Researcher: The binder covers a mostly helical surface of its target, a nucleotidyltransferase from Bacteria candidate phyla, taking in a short loop and the C-terminal helix. The binder is an antibody Fv, and numbering runs sequentially along each chain rather than following an antibody scheme.

Target sequence: MNNALESITDDFNKALNRLSEALELAPTRIHKDATIQRFEFCFELSWKTIKLFLNNQGIECKSPRDCFRRAADYGLIDNPARWFDFLDARNLIAHTYNIKTADKIYKKAAIFRKNAQKLLNELKEQ

Starting heavy and light chains: VH: QVQLQQSGPGLVKPSGTLSLTCAVSGASISRGHRWSWVRQSPGRGLEWIGGIRPNRKPYYSPSLKSRVTMSVDQPKNQFSLHLTSVTAADTAVYYCARLSESNAYWGQGTLVTVSS VL: DIQLTQSPSSLSVSVGDRVTITCRASQAIEDDLAWYQQKPGKAPKLLLYAAHRRQSGVPSRFSGSGSGTDFTLTISSLQPEDFATYYCQHSDTPRFFGGGTKVEIK

Predicted starting complex, target first:
């Protein structure tokens, strides 16, 4: 693992720890809002880490969706459709915030945490 | 497309070692994909035996881990199963497979009979 | 370890019937649940993954639901080619299977 990949992987790890802390709190409105913010940041680091990893393997990807497809073809992730769901949840944050969409994103963040931990573990073993 | 071709003997003596090999074509075994062995007997249905990836410690089903060994031969693009101290209870159709959350690729299956 | 309990173990049904098969996990597995179909002499075929997602080429009459510990496979109107044995599977390591449900003609 080179220095750049090591650095972004460490940032991803830290972001995932912060997301995990927020998910362990009682699901009050304030705690859900914090979780959603941490999910968004952690999600951005996850696909950018994938992008850098794949680039180091000679594989170019230019968007989150493309990077998830190529990561699945590589065997880095099991199911690109889950990651497309996470992308959809991230994109929903950009719409008008309301309780219904926030609760949907919060549920996706919990699922994302488990899948992001699997990805992080895979990246560390490279 | 990914194809898995099994080989190995279909008859094994009690207390012997069951050995099967799975040759992979249409994909490189050296990538991060997970390779599994699964068996099926009339009384127990499908049983996941374990999984392996290149250069990583395999995961074996707790019920079989004392008797099972899996390995990867990257140059030959193959992976293998060894099950020691077999009894009649190990008689089954054995499948190799590439299993992920969203895809499954299976070998053709090999009936292995444990008999004197 | 995770144990999957399928119910029923067999069904005797007619073409056109609505079929429901359940799978219960011994501990919460979120949506890490797959459904497989197997016909005699053939390897299992993945039908559904992530509890509800259909694999490519799987007819829309097959649907899945559930999360956590309780999962259901539904065939909305059984077709002649749907007589088979169905297995649930924990789709993450350890990838254990349920005991199977044989769907056979009445």
């Amino acid at each position: 693992m080179n220095n750049a990949l090591e650095s972004i992987t460490d940032d991803f790890n830290k972001a995932l720890n912060r997301l995990s802390e927020a998910l362990e709190l009682a699901p009050t409105r304030i705690h859900k809002d914090a979780t959603i913010q941490r999910f968004e940041f952690c999600f951005e680091l996850s696909w950018k880490t994938i992008k850098l990893f794949l680039n180091n393997q000679g594989i170019e990807c230019k968007s989150p969706r493309d990077c998830f497809r190529r990561a699945a073809d590589y065997g880095l992730i099991d199911n690109p459709a889950r990651w497309f769901d996470f992308l959809d949840a991230r994109n929903l944050i950009a719409h008008t915030y309301n309780i219904k969409t926030a609760d949907k994103i919060y549920k996706k963040a919990a699922i994302f945490r488990k899948n992001a931990q699997k990805l992080l573990n895979e990246l560390k073993e490279q | 497309q990914v194809q898995l071709q099994q080989s190995g003997p279909g008859l094994v003596k009690p207390s012997g070692t069951l050995s099967l090999t799975c040759a992979v074509s249409g994909a490189s075994i050296s990538r991060g994909h997970r390779w599994s062995w699964v068996r099926q007997s009339p009384g127990r249905g499908l049983e996941w035996i374990g999984g392996i990836r290149p250069n990583r410690k395999p995961y074996y089903s707790p019920s079989l881990k004392s008797r099972v060994t899996m390995s990867v031969d990257q140059p030959k693009n193959q992976f293998s199963l060894h099950l020691t101290s077999v009894t009649a209870a190990d008689t089954a159709v054995y499948y190799c497979a590439r299993l992920s959350e969203s895809n499954a690729y299976w070998g053709q299956g090999t009936l292995v009979t444990v008999s004197s | 370890d995770i144990q999957l309990t399928q119910s029923p173990s067999s069904l005797s049904v007619s073409v056109g019937d609505r079929v429901t098969i359940t799978c219960r996990a011994s501990q919460a597995i979120e949506d890490d649940l797959a459904w497989y179909q197997q016909k005699p002499g053939k390897a299992p075929k993945l039908l559904l993954y992530a509890a509800h997602r259909r694999q490519s080429g799987v007819p829309s009459r097959f649907s899945g639901s559930g999360s956590g510990t309780d999962f259901t496979l539904t065939i909305s109107s059984l077709q002649p080619e749907d007589f088979a044995t169905y297995y649930c599977q924990h789709s993450d390591t350890p990838r254990f299977f349920g005991g199977g449900t044989k769907v056979e003609i009445k």

Modeller: That surface combines an aromatic residue, Y74, with acidic groups such as D78 and E125 and basic ones such as R82 and K114. All the structures and outcomes here are computed predictions about the interface, not measurements.

Researcher: Would heavy G32A, in CDR-H1, help or hurt the interaction with the target?

Modeller: It is predicted to help. The glycine makes a main-chain hydrogen bond with the backbone of target Y74. Alanine keeps that bond and adds packing against Y74 and G75, so its methyl group may fill a little spare room. This design becomes the parent.

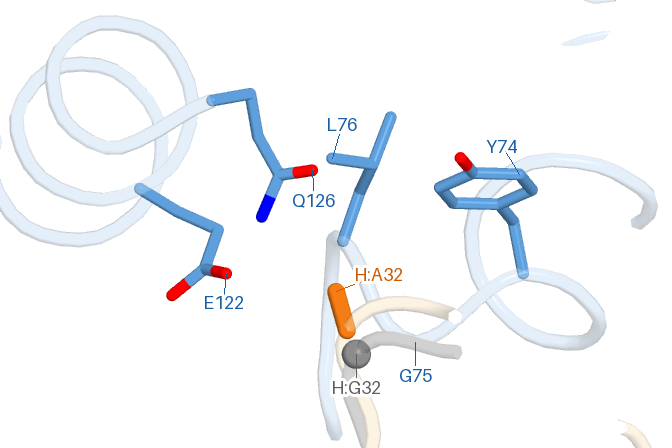
Heavy G32A near target Y74 and G75, with the old side chain gray, the new one orange and target residues blue. Throughout, dashed lines are the polar contacts of just the one model drawn; the text goes by what most predictions agree on, which may be fewer bonds.

Researcher: What consequence does heavy R56Q, in CDR-H2, have for binding?

Modeller: Essentially none is predicted. Arginine forms a salt bridge with target E125 and a hydrogen bond to its backbone, whereas neutral glutamine only rests against it. Heavy R34 picks up a salt bridge to E125, which may compensate. The parent keeps R56.

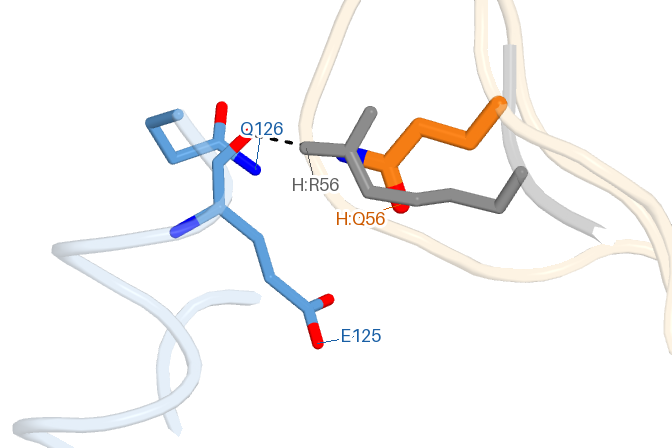
Heavy R56Q beside target E125 and Q126.

Researcher: Does the binder bind better with heavy A32V?

Modeller: No, it is predicted to be far worse. Alanine lies against target Y74 and G75 while bonding to the Y74 backbone, but with valine the complex cannot be placed reliably. I infer that a branched side chain is too bulky where the backbones come so close. Alanine stays.

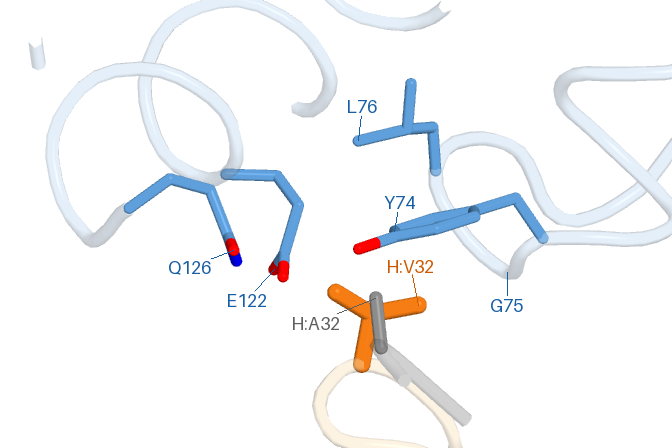
Heavy A32V with target Y74, G75, L76, E122 and Q126.

Researcher: What's heavy E101W, in CDR-H3, likely to do to binding?

Modeller: Likely diminish it greatly. The glutamate nestles against target D78, N79 and R82, hydrogen bonding to N79 and pairing with the charge of R82. Tryptophan brings a large, uncharged ring to this polar spot, and no trustworthy arrangement of the complex emerges. Lost charge and added bulk could both contribute, and E101 is retained.

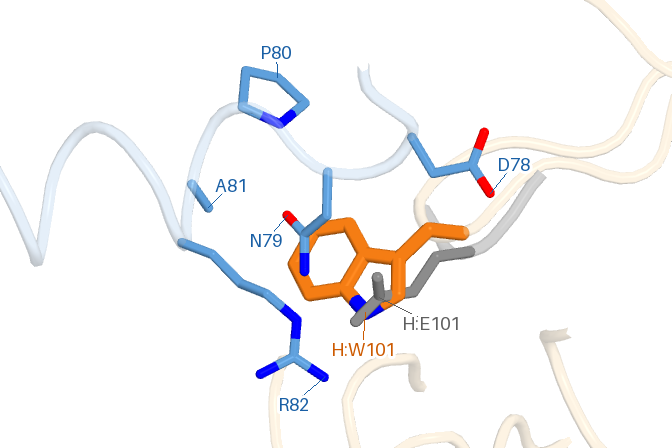
Heavy E101W, laid onto the parent's pose, near target D78, N79 and R82.

Researcher: Would the heavy S100A design outcompete the parent for the target?

Modeller: No, it is predicted to lose. Serine and alanine both sit against target D78 from this CDR-H3 position, so the contacts don't explain the drop. The hydroxyl may suit the charged surroundings or support the loop's shape. Serine remains.

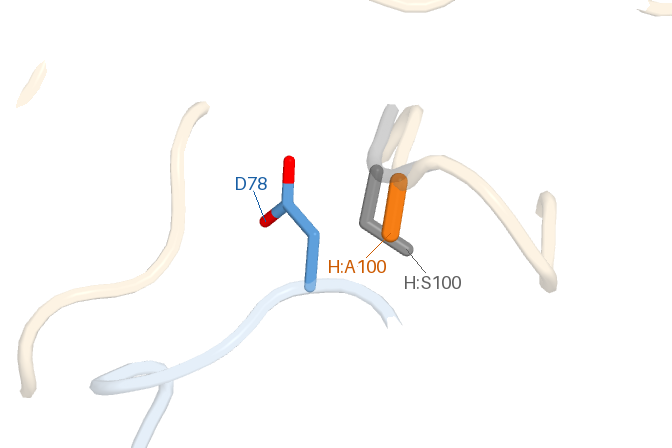
Heavy S100A next to target D78.

Researcher: Is heavy S102A, in the same loop, an improvement over the parent?

Modeller: No, the predictions put it on par. Serine hydrogen bonds to the backbone of target D78 and touches N79, while alanine keeps only the N79 contact. That bond apparently adds little, perhaps because water can satisfy the same groups. The parent is unchanged.

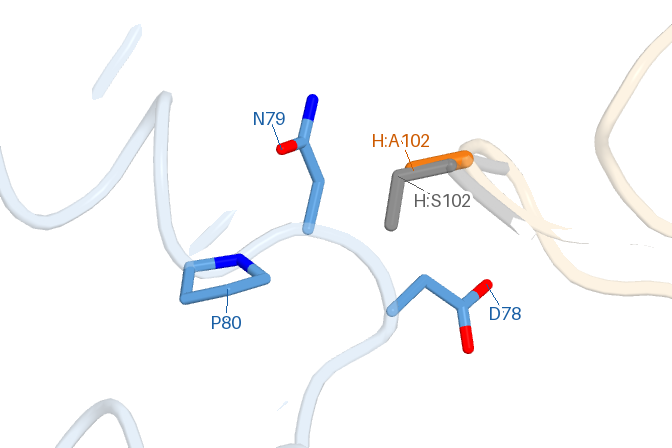
Heavy S102A with target D78, N79 and P80.

Researcher: Would heavy E101D help or hurt?

Modeller: It is expected to hurt badly. Aspartate still forms the salt bridge with target R82 and touches N79, but it loses the hydrogen bond to N79 and the packing against D78 and R82. It is one methylene shorter than glutamate, which suggests that this position needs reach as well as charge. Glutamate stays.

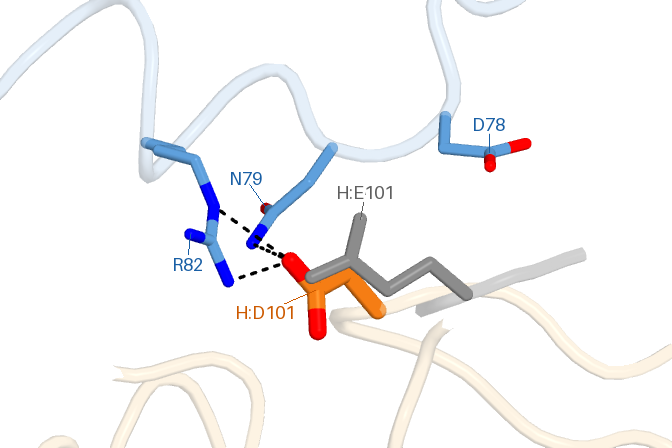
Heavy E101D facing target D78, N79 and R82.

Researcher: What does light E30D, in CDR-L1, mean for binding?

Modeller: Modelled binding is about the same. Either acid lies against target K114 and forms a salt bridge with it. Lysine is long and flexible, so it can probably adjust to a shorter partner. E30 remains in the parent.

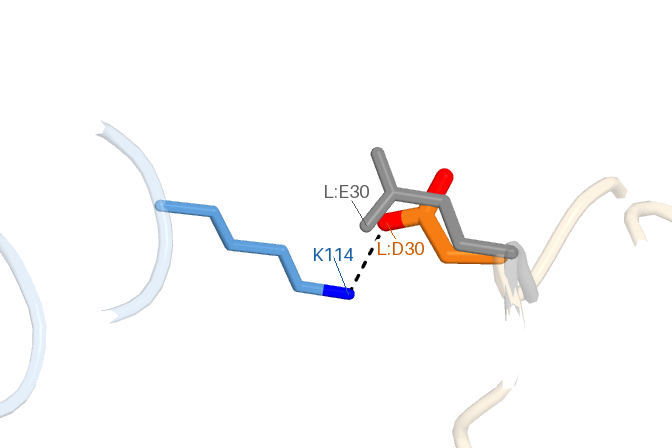
Light E30D beside target K114.

Researcher: Does the binder bind better with light E30L?

Modeller: No, the prediction is much worse. Leucine still leans on target K114 but cannot form the salt bridge. Since aspartate is tolerated here, the negative charge seems to matter more than the exact shape. The mutation is dropped.

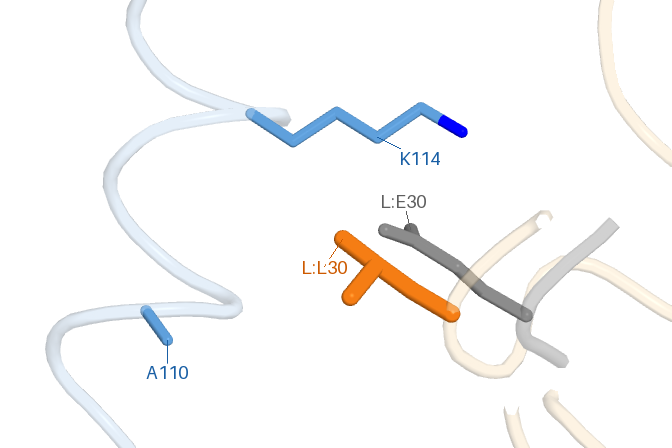
Light E30L near target A110 and K114.

Researcher: What's heavy R31S, in CDR-H1, likely to do to binding?

Modeller: Likely diminish it. The long arginine side chain lies against target Y74, which serine hardly reaches. Elsewhere, light R53 comes close to target K108, bringing positive charges together. The lost packing and that repulsion may each play a part, and R31 is kept.

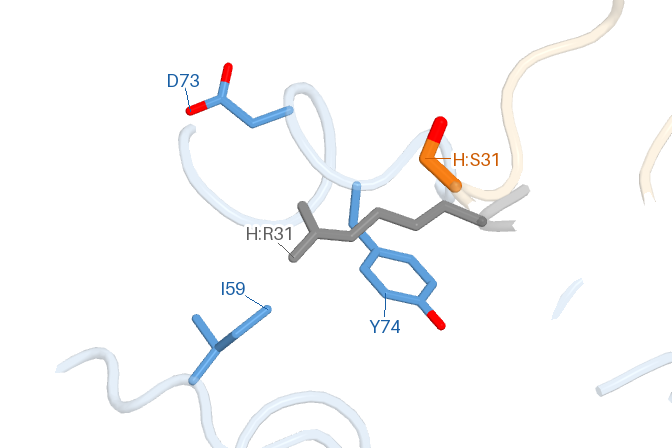
Heavy R31S with target I59, D73 and Y74.

Researcher: Would the light D31K design outcompete the parent?

Modeller: No, it would plausibly lose by a wide margin. This CDR-L1 aspartate forms a salt bridge with target R82, and with lysine the predicted binding arrangement becomes uncertain. Reversing the charge presumably turns attraction into repulsion. The parent keeps D31.

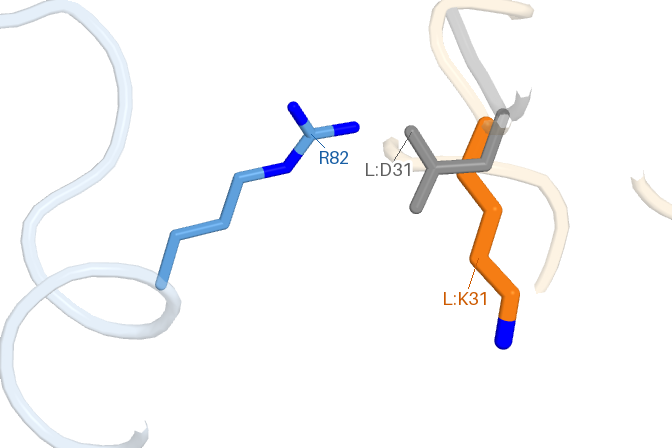
Light D31K opposite target R82.

Researcher: Is light D32E, next along that loop, an improvement over the parent?

Modeller: Yes, a predicted improvement. Aspartate forms salt bridges with target R82, K114 and K118, whereas glutamate keeps only those to the lysines. Heavy E101 also loses its hydrogen bond to N79, so the contacts alone don't account for the gain. The longer side chain may meet the lysines with better geometry. This design is the new parent, carrying heavy G32A + light D32E.

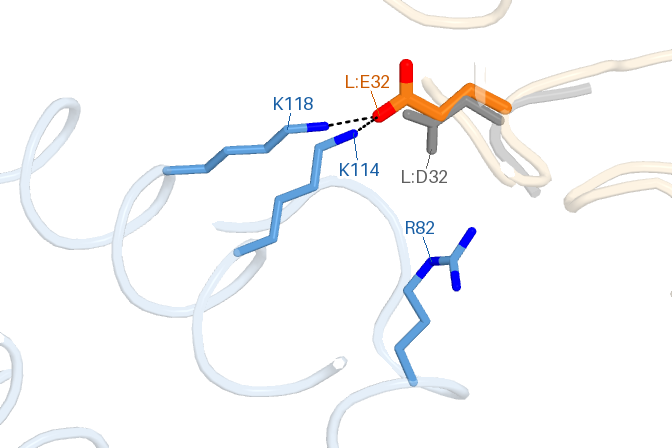
Light D32E among target R82, K114 and K118.

Researcher: Would heavy S100R help or hurt?

Modeller: The predictions say it hurts a great deal. Serine's packing against target D78 gives way to a hydrogen bond with the D78 backbone, without a salt bridge. Light E32 gains packing against K114, while light Y49 loses touch with N79. The large side chain may be shifting the interface. Together with the alanine result, this suggests that a small polar residue fits here, and serine stays.

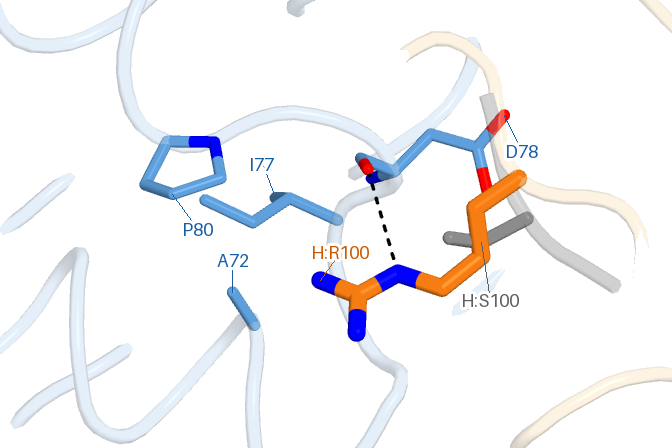
Heavy S100R near target A72, I77, D78 and P80.

Researcher: What consequence does heavy S102G have for binding?

Modeller: Predicted binding is roughly unchanged. Glycine gives up both the hydrogen bond to the target D78 backbone and the packing against N79, leaving no lasting contact. As with alanine, the serine side chain looks dispensable. The parent stands.

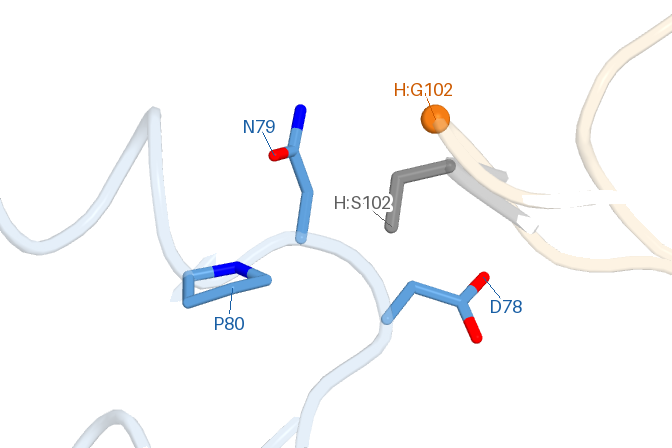
Heavy S102G alongside target D78, N79 and P80.

Researcher: Does the binder bind better with light Y49D, in the framework?

Modeller: Yes, better according to the predictions. Tyrosine simply rests against target N79, while aspartate accepts a hydrogen bond from it. Heavy E101 also regains its own bond to N79. A small acceptor seems to suit this amide better than an aromatic ring does. The parent now carries heavy G32A + light D32E + light Y49D.

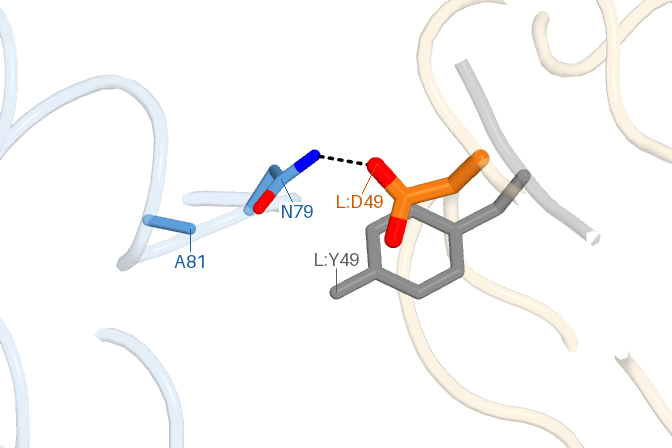
Light Y49D near target N79 and A81.

Researcher: What's heavy A32G likely to do to binding?

Modeller: Likely very little. In this parent, alanine packs against target Y74, G75, L76 and E122. Glycine loses that packing but keeps the main-chain bond to Y74. The methyl group's earlier benefit may depend on the rest of the binder, though the contacts don't show why. Alanine is retained.

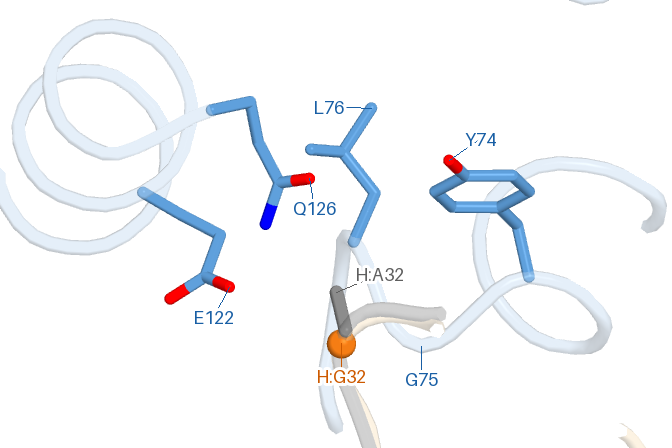
Heavy A32G with target Y74, G75, L76, E122 and Q126.

Researcher: Which design is best overall?

Modeller: The one with heavy G32A + light D32E + light Y49D. It is predicted to bind far better than the starting design, and its interface is modelled with confidence.

Final heavy and light chains: VH: QVQLQQSGPGLVKPSGTLSLTCAVSGASISRAHRWSWVRQSPGRGLEWIGGIRPNRKPYYSPSLKSRVTMSVDQPKNQFSLHLTSVTAADTAVYYCARLSESNAYWGQGTLVTVSS VL: DIQLTQSPSSLSVSVGDRVTITCRASQAIEDELAWYQQKPGKAPKLLLDAAHRRQSGVPSRFSGSGSGTDFTLTISSLQPEDFATYYCQHSDTPRFFGGGTKVEIK

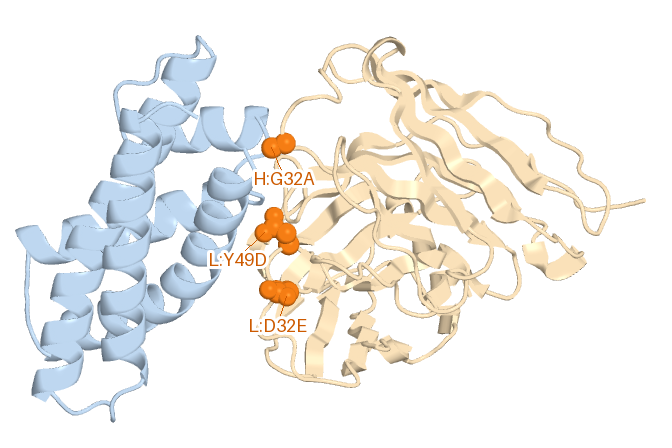
The whole final complex, with the target pale blue, the binder pale orange and the side chains that differ from the start as orange spheres.

Researcher: So what does this target want from a binder?

Modeller: The predictions favor acidic residues facing its basic patch of R82, K114 and K118. That means glutamate or aspartate at light 30, aspartate at light 31 and glutamate at light 32, with light D92 also pairing with K118. Around target D78, N79 and R82, they favor the reach of glutamate at heavy 101, serine at heavy 100 and aspartate at light 49.

Near target Y74, they favor the long side chain of heavy R31 and a very small residue at heavy 32, either alanine or glycine. Binder arginines meet target D78, D85, E122 and E125, although only heavy R56 is varied among them, and it tolerates glutamine. Heavy 102 also accepts alanine or glycine.

The changes to avoid, going by these predictions, are added bulk at heavy 32, 100 or 101, shorter side chains at heavy 31 or 101, loss of the hydroxyl at heavy 100, and a hydrophobic or positive residue in place of an acid facing the basic patch.